The binder covered a patch of β-strands and neighbouring loops on a thioesterase domain-containing protein from Clostridia. This surface mixed nonpolar and aromatic side chains with lysines and glutamates, and took in a loop near the N-terminus.

Target sequence: MKAINGGIDKKLFEELLKINRSTNFHQLIGVHVAELGKGYAVTKMEIEEKHLNPFGIAHGGVLFSLMDITMGMAARTVGKQVVTLEMNINYVSPANLVDKVKAIGKIVHAGNKTTVAVCEAYTEEGRLLAVARETFFNM

The starting design was a nanobody (VHH): QVQLQESGGGLVQAGGSLRLSCVASGRTSNLFPSVWFRQAPGKERKFVAAISDGETYYAESVKGRFTISRDNAKNTVHLQMNSLKPEDTAVYYCHSIKFGSADTYWGKGTQVTVSS

The two are predicted to dock like this:
Amino acid sequence: MKAINGGIDKKLFEELLKINRSTNFHQLIGVHVAELGKGYAVTKMEIEEKHLNPFGIAHGGVLFSLMDITMGMAARTVGKQVVTLEMNINYVSPANLVDKVKAIGKIVHAGNKTTVAVCEAYTEEGRLLAVARETFFNM
Amino acid sequence: QVQLQESGGGLVQAGGSLRLSCVASGRTSNLFPSVWFRQAPGKERKFVAAISDGETYYAESVKGRFTISRDNAKNTVHLQMNSLKPEDTAVYYCHSIKFGSADTYWGKGTQVTVSS
């Protein structure tokens, strides 16, 4: 499926898609960009065996990474180059092998020095997996 | 479950105006953002305008001619299209994302045809 440009600069849109494809950690997780627009990003991934913890559900670090990437992309859509200051995540249900996961990130504050985003991750069937908030430093 | 339905398309002469509407029905809480796209025959779907939290954004090709607005009481988003040109001819789609579910939503589209 081709990623949707929801109203950001064409050059930035293509750059963010390229960064995602060329970043080894993003590819290790298996992140795909579904949509980018001003102040938001939608990503997706599928839970594979390499993502599982010792109990056979997705490792918490997997959803953390997906959601961090998603919120970081959302910050880029409002013109911010960012590094993480703090991220908080609550896991509300397990992601299982072969689950298809969608994360939706939204900027809630875009200041001079900091940017704040929220993110939710779901299975494609609509089950809430995790909620997160992240504060970035603007570089 | 959300359904998006566009209306207000039609045939209009160049220089004319049309007002498109997108009505959201079903479980519409937490829809964000509201975006208009358009697709000309044989072309890819392109961004037109968006409204989110009172902020509006426009494709360069429509700035100054199109105005997006929202009527929260009616769960309706409008696209006022003025000074229409033949290159505005397309099917216009509304699109939204529901924060609180996995789903993204598209309307079925409304045809706008601008004759010279």
């Amino acid at each position: 499926m081709k990623a949707i440009n929801g109203g950001i600069d064409k050059k930035l849109f293509e750059e963010l898609l390229k960064i995602n494809r060329s970043t080894n950690f993003h590819q290790l997780i298996g992140v795909h960009v579904a949509e980018l627009g001003k102040g938001y990003a939608v990503t997706k991934m599928e839970i594979e065996e390499k993502h599982l913890n010792p109990f056979g559900i997705a490792h918490g670090g997997v959803l953390f990474s997906l959601m961090d990437i998603t919120m970081g992309m959302a910050a880029r859509t409002v013109g911010k180059q960012v590094v993480t200051l703090e991220m908080n995540i609550n896991y509300v249900s397990p992601a299982n092998l072969v689950d298809k996961v969608k994360a939706i990130g939204k900027i809630v504050h875009a200041g001079n020095k900091t940017t704040v985003a929220v993110c939710e991750a779901y299975t494609e069937e609509g089950r809430l997996l995790a909620v997160a908030r992240e504060t970035f430093f603007n570089m | 479950q959300v359904q998006l339905q566009e209306s207000g398309g039609g045939l209009v002469q160049a220089g004319g105006s049309l007002r498109l509407s997108c009505v959201a029905s079903g479980r519409t809480s937490n829809l964000f953002p509201s975006v208009w796209f358009r697709q000309a025959p044989g072309k890819e779907r392109k961004f037109v305008a968006a409204i989110s939290d009172g902020e509006t954004y426009y494709a360069e090709s429509v700035k100054g001619r199109f105005t997006i607005s929202r009527d929260n009481a009616k769960n309706t988003v409008h696209l006022q299209m003025n000074s229409l040109k033949p290159e505005d001819t397309a099917v216009y789609y509304c699109h939204s994302i529901k924060f609180g579910s996995a789903d993204t939503y598209w309307g079925k589209g409304t045809q706008v045809t601008v004759s010279s």

Every structure and every statement about binding here came from computation, not from experiment. Residues are numbered sequentially along each chain, without an antibody numbering scheme. Each trial made one or more replacements in the best design so far, called the parent sequence.

## Trial 1: F32->Y

In the binder's CDR1, F32 rested against target Y40 and K106. With F32->Y, the design was expected to be a weaker binder, and the parent sequence stayed. Tyrosine touched the same two residues, so the contacts did not explain the loss.

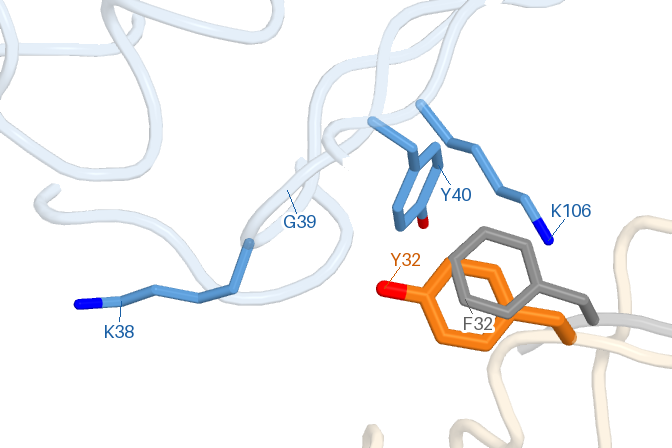
F32->Y near target Y40 and K106, with the old side chain gray, the new one orange and target residues blue. Only one of the repeated predictions is pictured each time, with dashes for its possible hydrogen bonds; some don't hold up in repeat predictions, and the text doesn't count them.

## Trial 2: G100->V

G100 in CDR3 made backbone hydrogen bonds to target E120 and Y122. The replacement G100->V was expected to weaken binding and was dropped. Valine kept only the bond to Y122, while binder A102 traded its hydrogen bond to target K102 for packing, and binder S101 bonded to K102 instead. Glycine probably allowed a loop shape that a branched residue could not match.

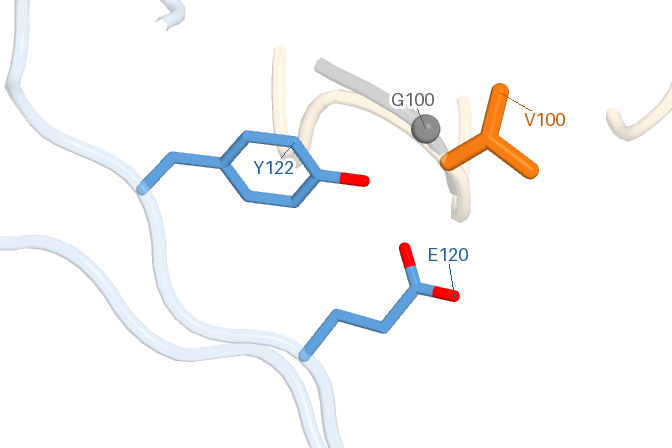
G100->V beside target E120 and Y122.

## Trial 3: Y57->L, F99->E, S101->T

Binder Y57 lay against target K38, F99 covered target I104, K106, V118, C119 and E120, and the S101 backbone bonded to target Y122. The triple variant was expected to be a far weaker binder and was discarded.

L57 touched target G7 and K38, E99 made only a salt bridge to target K106, and T101 bonded to target K102. Nearby CDR3 contacts also shifted, and binder G100 lost its bond to target E120. Losing the phenyl ring was a plausible cause, though this trial did not isolate it.

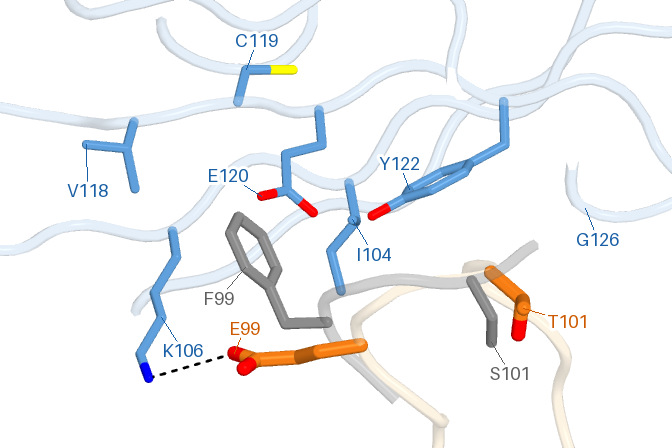
F99->E and S101->T with target I104, K106, V118, E120 and Y122.

## Trial 4: I97->L

I97 in CDR3 sat against target Y40 and I104. I97->L was expected to give a stronger binder, and this variant became the parent sequence. Leucine kept Y40 and reached target V42 in place of I104. Moving the branch point outward may have fitted this nonpolar patch better.

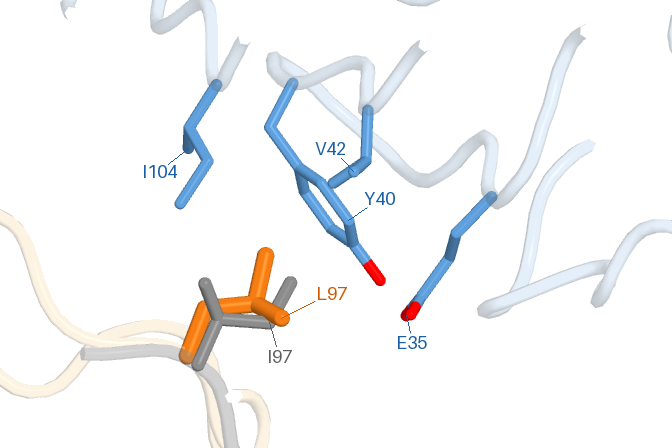
I97->L among target E35, Y40, V42 and I104.

## Trial 5: T104->D

The binder's T104, also in CDR3, only grazed target K102. A stronger binder was expected from T104->D, which joined L97 in the parent sequence. Aspartate formed a salt bridge with K102, and this new charge pair was the likely source of the gain.

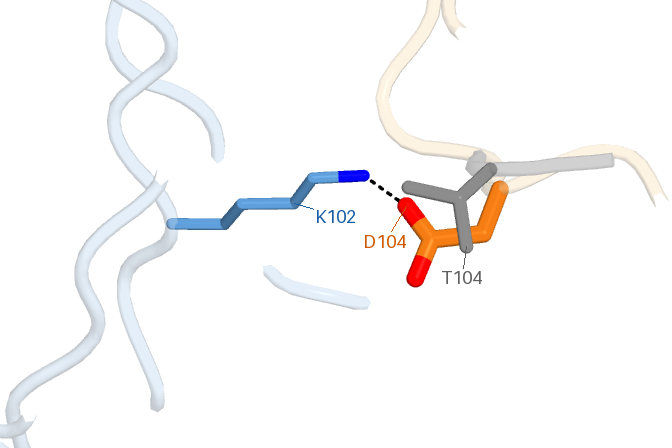
T104->D beside target K102.

## Trial 6: D53->G

D53 in CDR2 had formed a salt bridge with target K106 at the start, but by now hardly reached it. D53->G left the expected binding about the same and was not adopted. Glycine made no lasting target contact, suggesting that the aspartate had been contributing little.

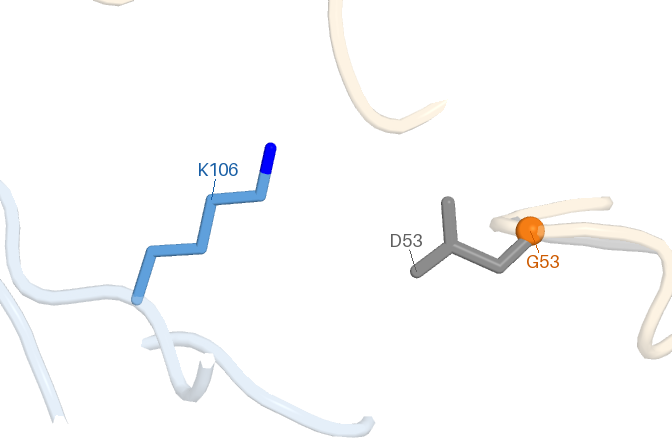
D53->G near target K106.

## Trial 7: F32->G

In the current parent sequence, F32 nestled against target Y40, I104 and K106. After F32->G, the nanobody was expected to be a much weaker binder, so phenylalanine stayed. Glycine held none of these contacts, and probably left uncovered the nonpolar surface that the ring had buried.

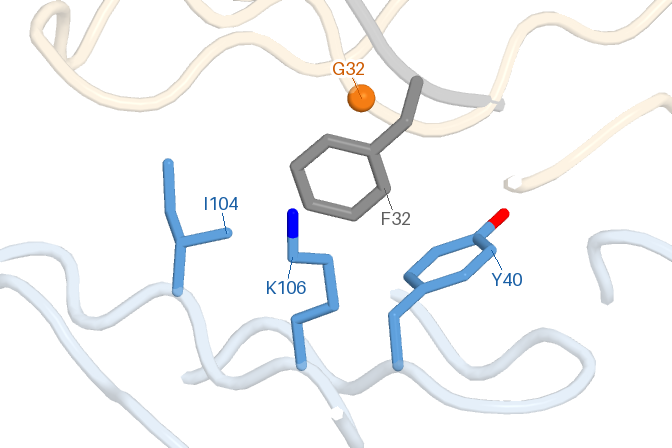
F32->G with target Y40, I104 and K106.

## Trial 8: L97->R

Binder L97 leaned on target Y40 and V42. The L97->R variant was expected to bind far more weakly and was set aside. Arginine kept V42 and formed a salt bridge with target E35, but it left Y40, and binder D104 lost its bridge to target K102. The new charge pair apparently could not repay those losses.

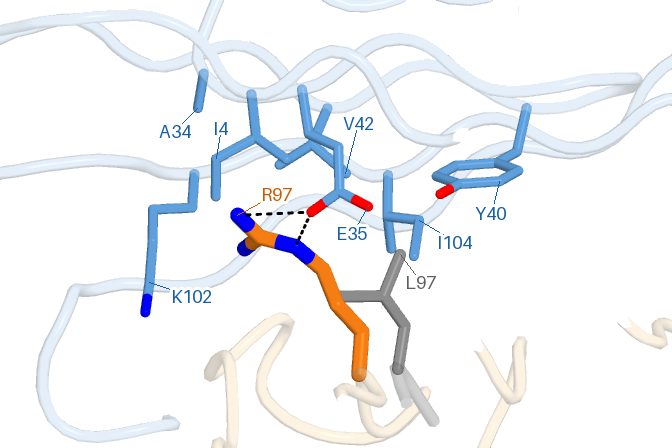
L97->R among target E35, Y40, V42 and K102.

## Trial 9: F99->H

The ring of binder F99 spanned target I104, K106, V118 and E120. A far weaker binder was expected with F99->H, and the parent sequence stood. Histidine retained only K106, and binder L97 slipped off target V42. A smaller, more polar ring seemed a poor match for this site, consistent with the earlier glutamate variant.

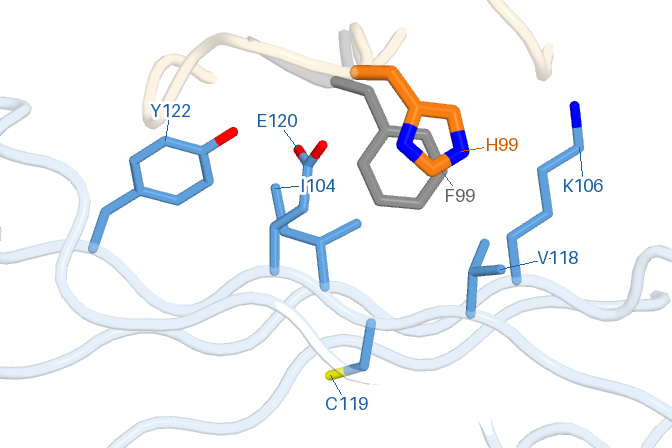
F99->H with target I104, K106, V118 and E120.

## Trial 10: S101->L

S101 in CDR3 now made only glancing contact with target I104 and Y122. S101->L was expected to make a weaker binder and was not kept. Leucine touched those residues just as lightly, while binder D104 ended up near target E35. Repulsion between these two acids may have contributed.

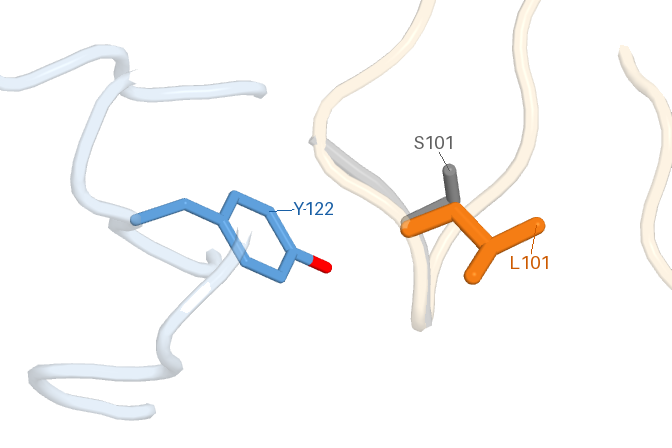
S101->L beside target Y122.

## Trial 11: F32->Y

F32->Y was tried again, this time in a parent sequence whose F32 touched target I104 as well as Y40 and K106. Once more the expectation was a weaker binder, and F32 remained. Tyrosine kept Y40 and K106 but not I104. Across both trials, the added hydroxyl was perhaps hard to accommodate against this surface.

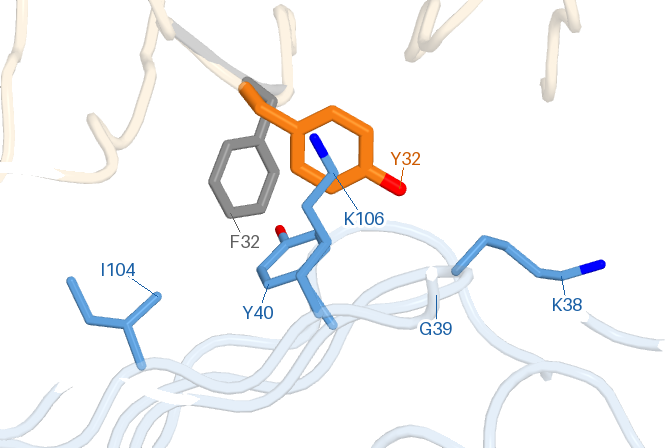
F32->Y with target Y40, I104 and K106.

## Trial 12: S101->Y

S101->Y put an aromatic ring where the binder's serine had brushed target I104 and Y122. This variant was expected to bind more weakly than the parent sequence, which was retained. As with leucine, the contacts stayed marginal and binder D104 came close to target E35. Extra bulk may have nudged the loop without adding useful packing.

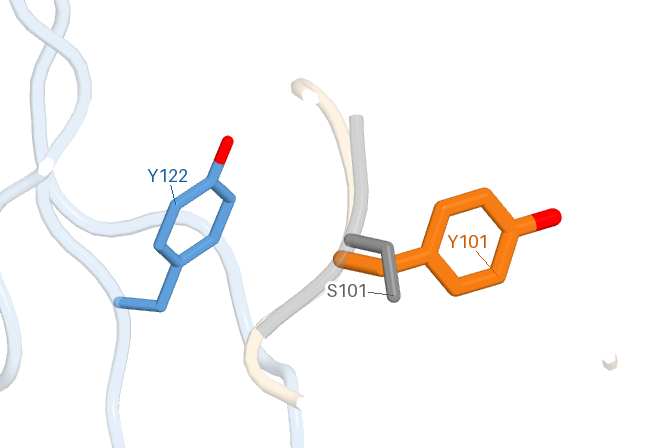
S101->Y beside target Y122.

## Trial 13: D53->E, S101->I, D104->K

Binder D53 skimmed target K106, S101 skimmed target I104 and Y122, and D104 held its salt bridge to target K102. Together, the replacements were expected to yield a much weaker binder, and none was carried forward.

E53 formed a salt bridge with target K106 and I101 met target G126, but K104 had no steady partner. Binder D103 took over the bridge to target K102, while binder A102 exchanged its hydrogen bond there for packing. Reversing the charge beside a target lysine was a likely cost, although the three effects could not be separated.

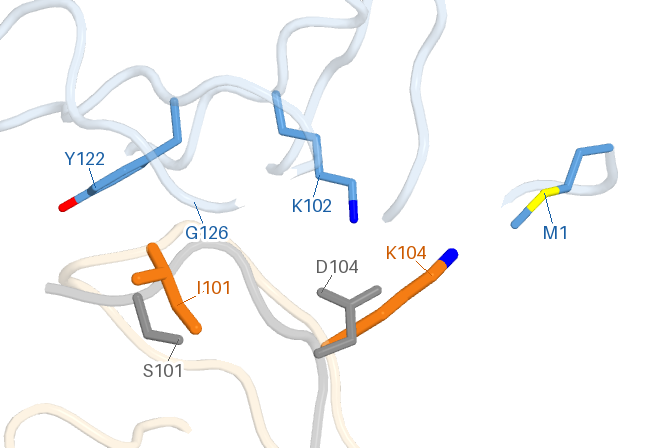
D104->K and S101->I with target K102, Y122 and G126.

## Trial 14: D53->G, T56->I, Y57->S

In CDR2, D53 scarcely touched target K106, T56 had no stable target contact, and Y57 lay on target K38. The combination was expected to be a stronger binder and became the parent sequence.

Neither G53 nor I56 engaged the target, and S57 only brushed target G7 and K38. The new contacts came from their neighbours: binder S52 packed against K38 and hydrogen-bonded to its backbone, and binder E55 formed a salt bridge with it. The loop may have settled differently around this lysine, but no single replacement could be credited.

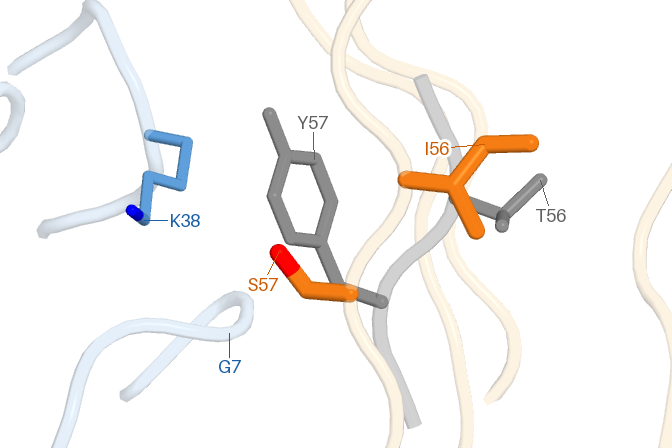
Y57->S and T56->I near target G7 and K38.

## Trial 15: K98->I

K98 in CDR3 lightly touched target I104 and Y122. With K98->I, a weaker binder was expected, so lysine was kept. Isoleucine retained only a faint contact with I104, a difference too small to explain the result.

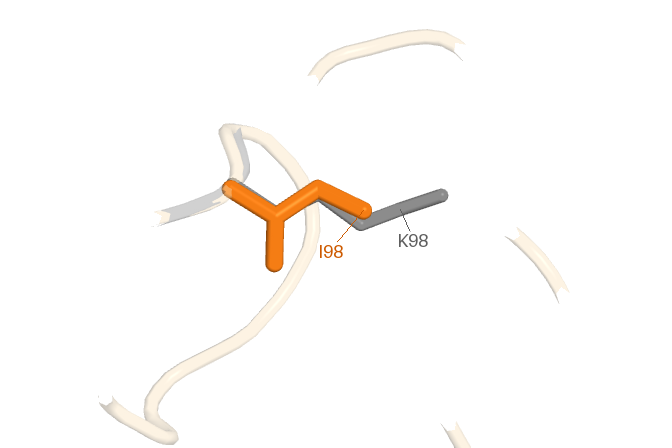
K98->I, with no target residue close enough to be drawn.

## Trial 16: S57->T, S101->F, D104->S

Binder S57 grazed target G7 and K38, S101 grazed target I104 and Y122, and D104 paired with target K102. The resulting design was expected to be a far weaker binder and was not adopted. T57 kept the same light contacts, F101 only brushed Y122, and S104 hardly reached K102. The lost salt bridge and the bulk at binder position 101 could both have mattered, in unknown shares.

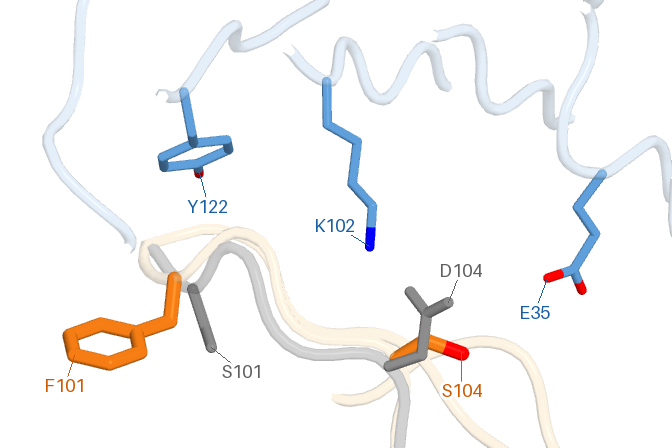
S101->F and D104->S with target E35, K102 and Y122.

## The best design

The parent sequence from trial 14 was the best overall, carrying D53->G, T56->I, Y57->S, I97->L and T104->D. It was expected to be a far stronger binder than the starting design, and its interface was modelled with confidence.

Final sequence: QVQLQESGGGLVQAGGSLRLSCVASGRTSNLFPSVWFRQAPGKERKFVAAISGGEISYAESVKGRFTISRDNAKNTVHLQMNSLKPEDTAVYYCHSLKFGSADDYWGKGTQVTVSS

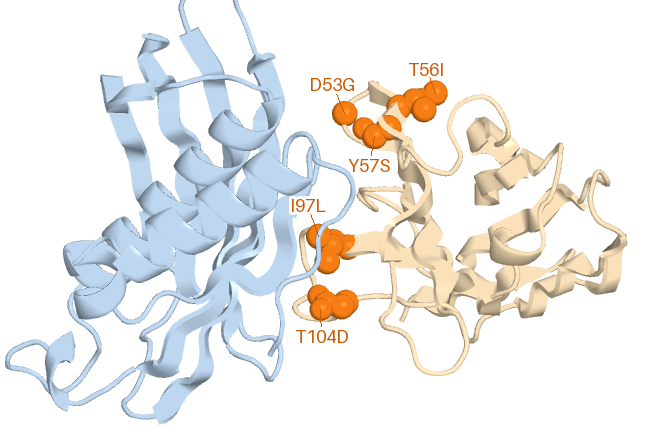
The final complex, with the target pale blue, the binder pale orange and side chains that differ from the start as orange spheres.

## What this target wanted from a binder

The predictions favored a nonpolar core: phenylalanine at binder positions 32 and 99 and leucine at 97, together covering target Y40, I104, K106 and V118. Around it they favored glycine at 100, with backbone bonds to target E120 and Y122, aspartate at 104 facing target K102, and a CDR2 that brought S52 and E55 to target K38.

Other contacts were present but never tested by replacement. Binder P33 touched target Y40, H95 bonded to target E35, and A102 bonded to target K102. Framework F37, F47 and W106 covered the target's N-terminal loop, where binder E44 paired with target K2.

The predictions disfavored more polar side chains at binder positions 32, 97 and 99, removal of the ring at 32, added bulk at 100 or 101, and isoleucine at 98. Every variant that broke the bridge from binder D104 fared much worse, though other contacts changed too. New salt bridges were favored only where the nonpolar core stayed in place.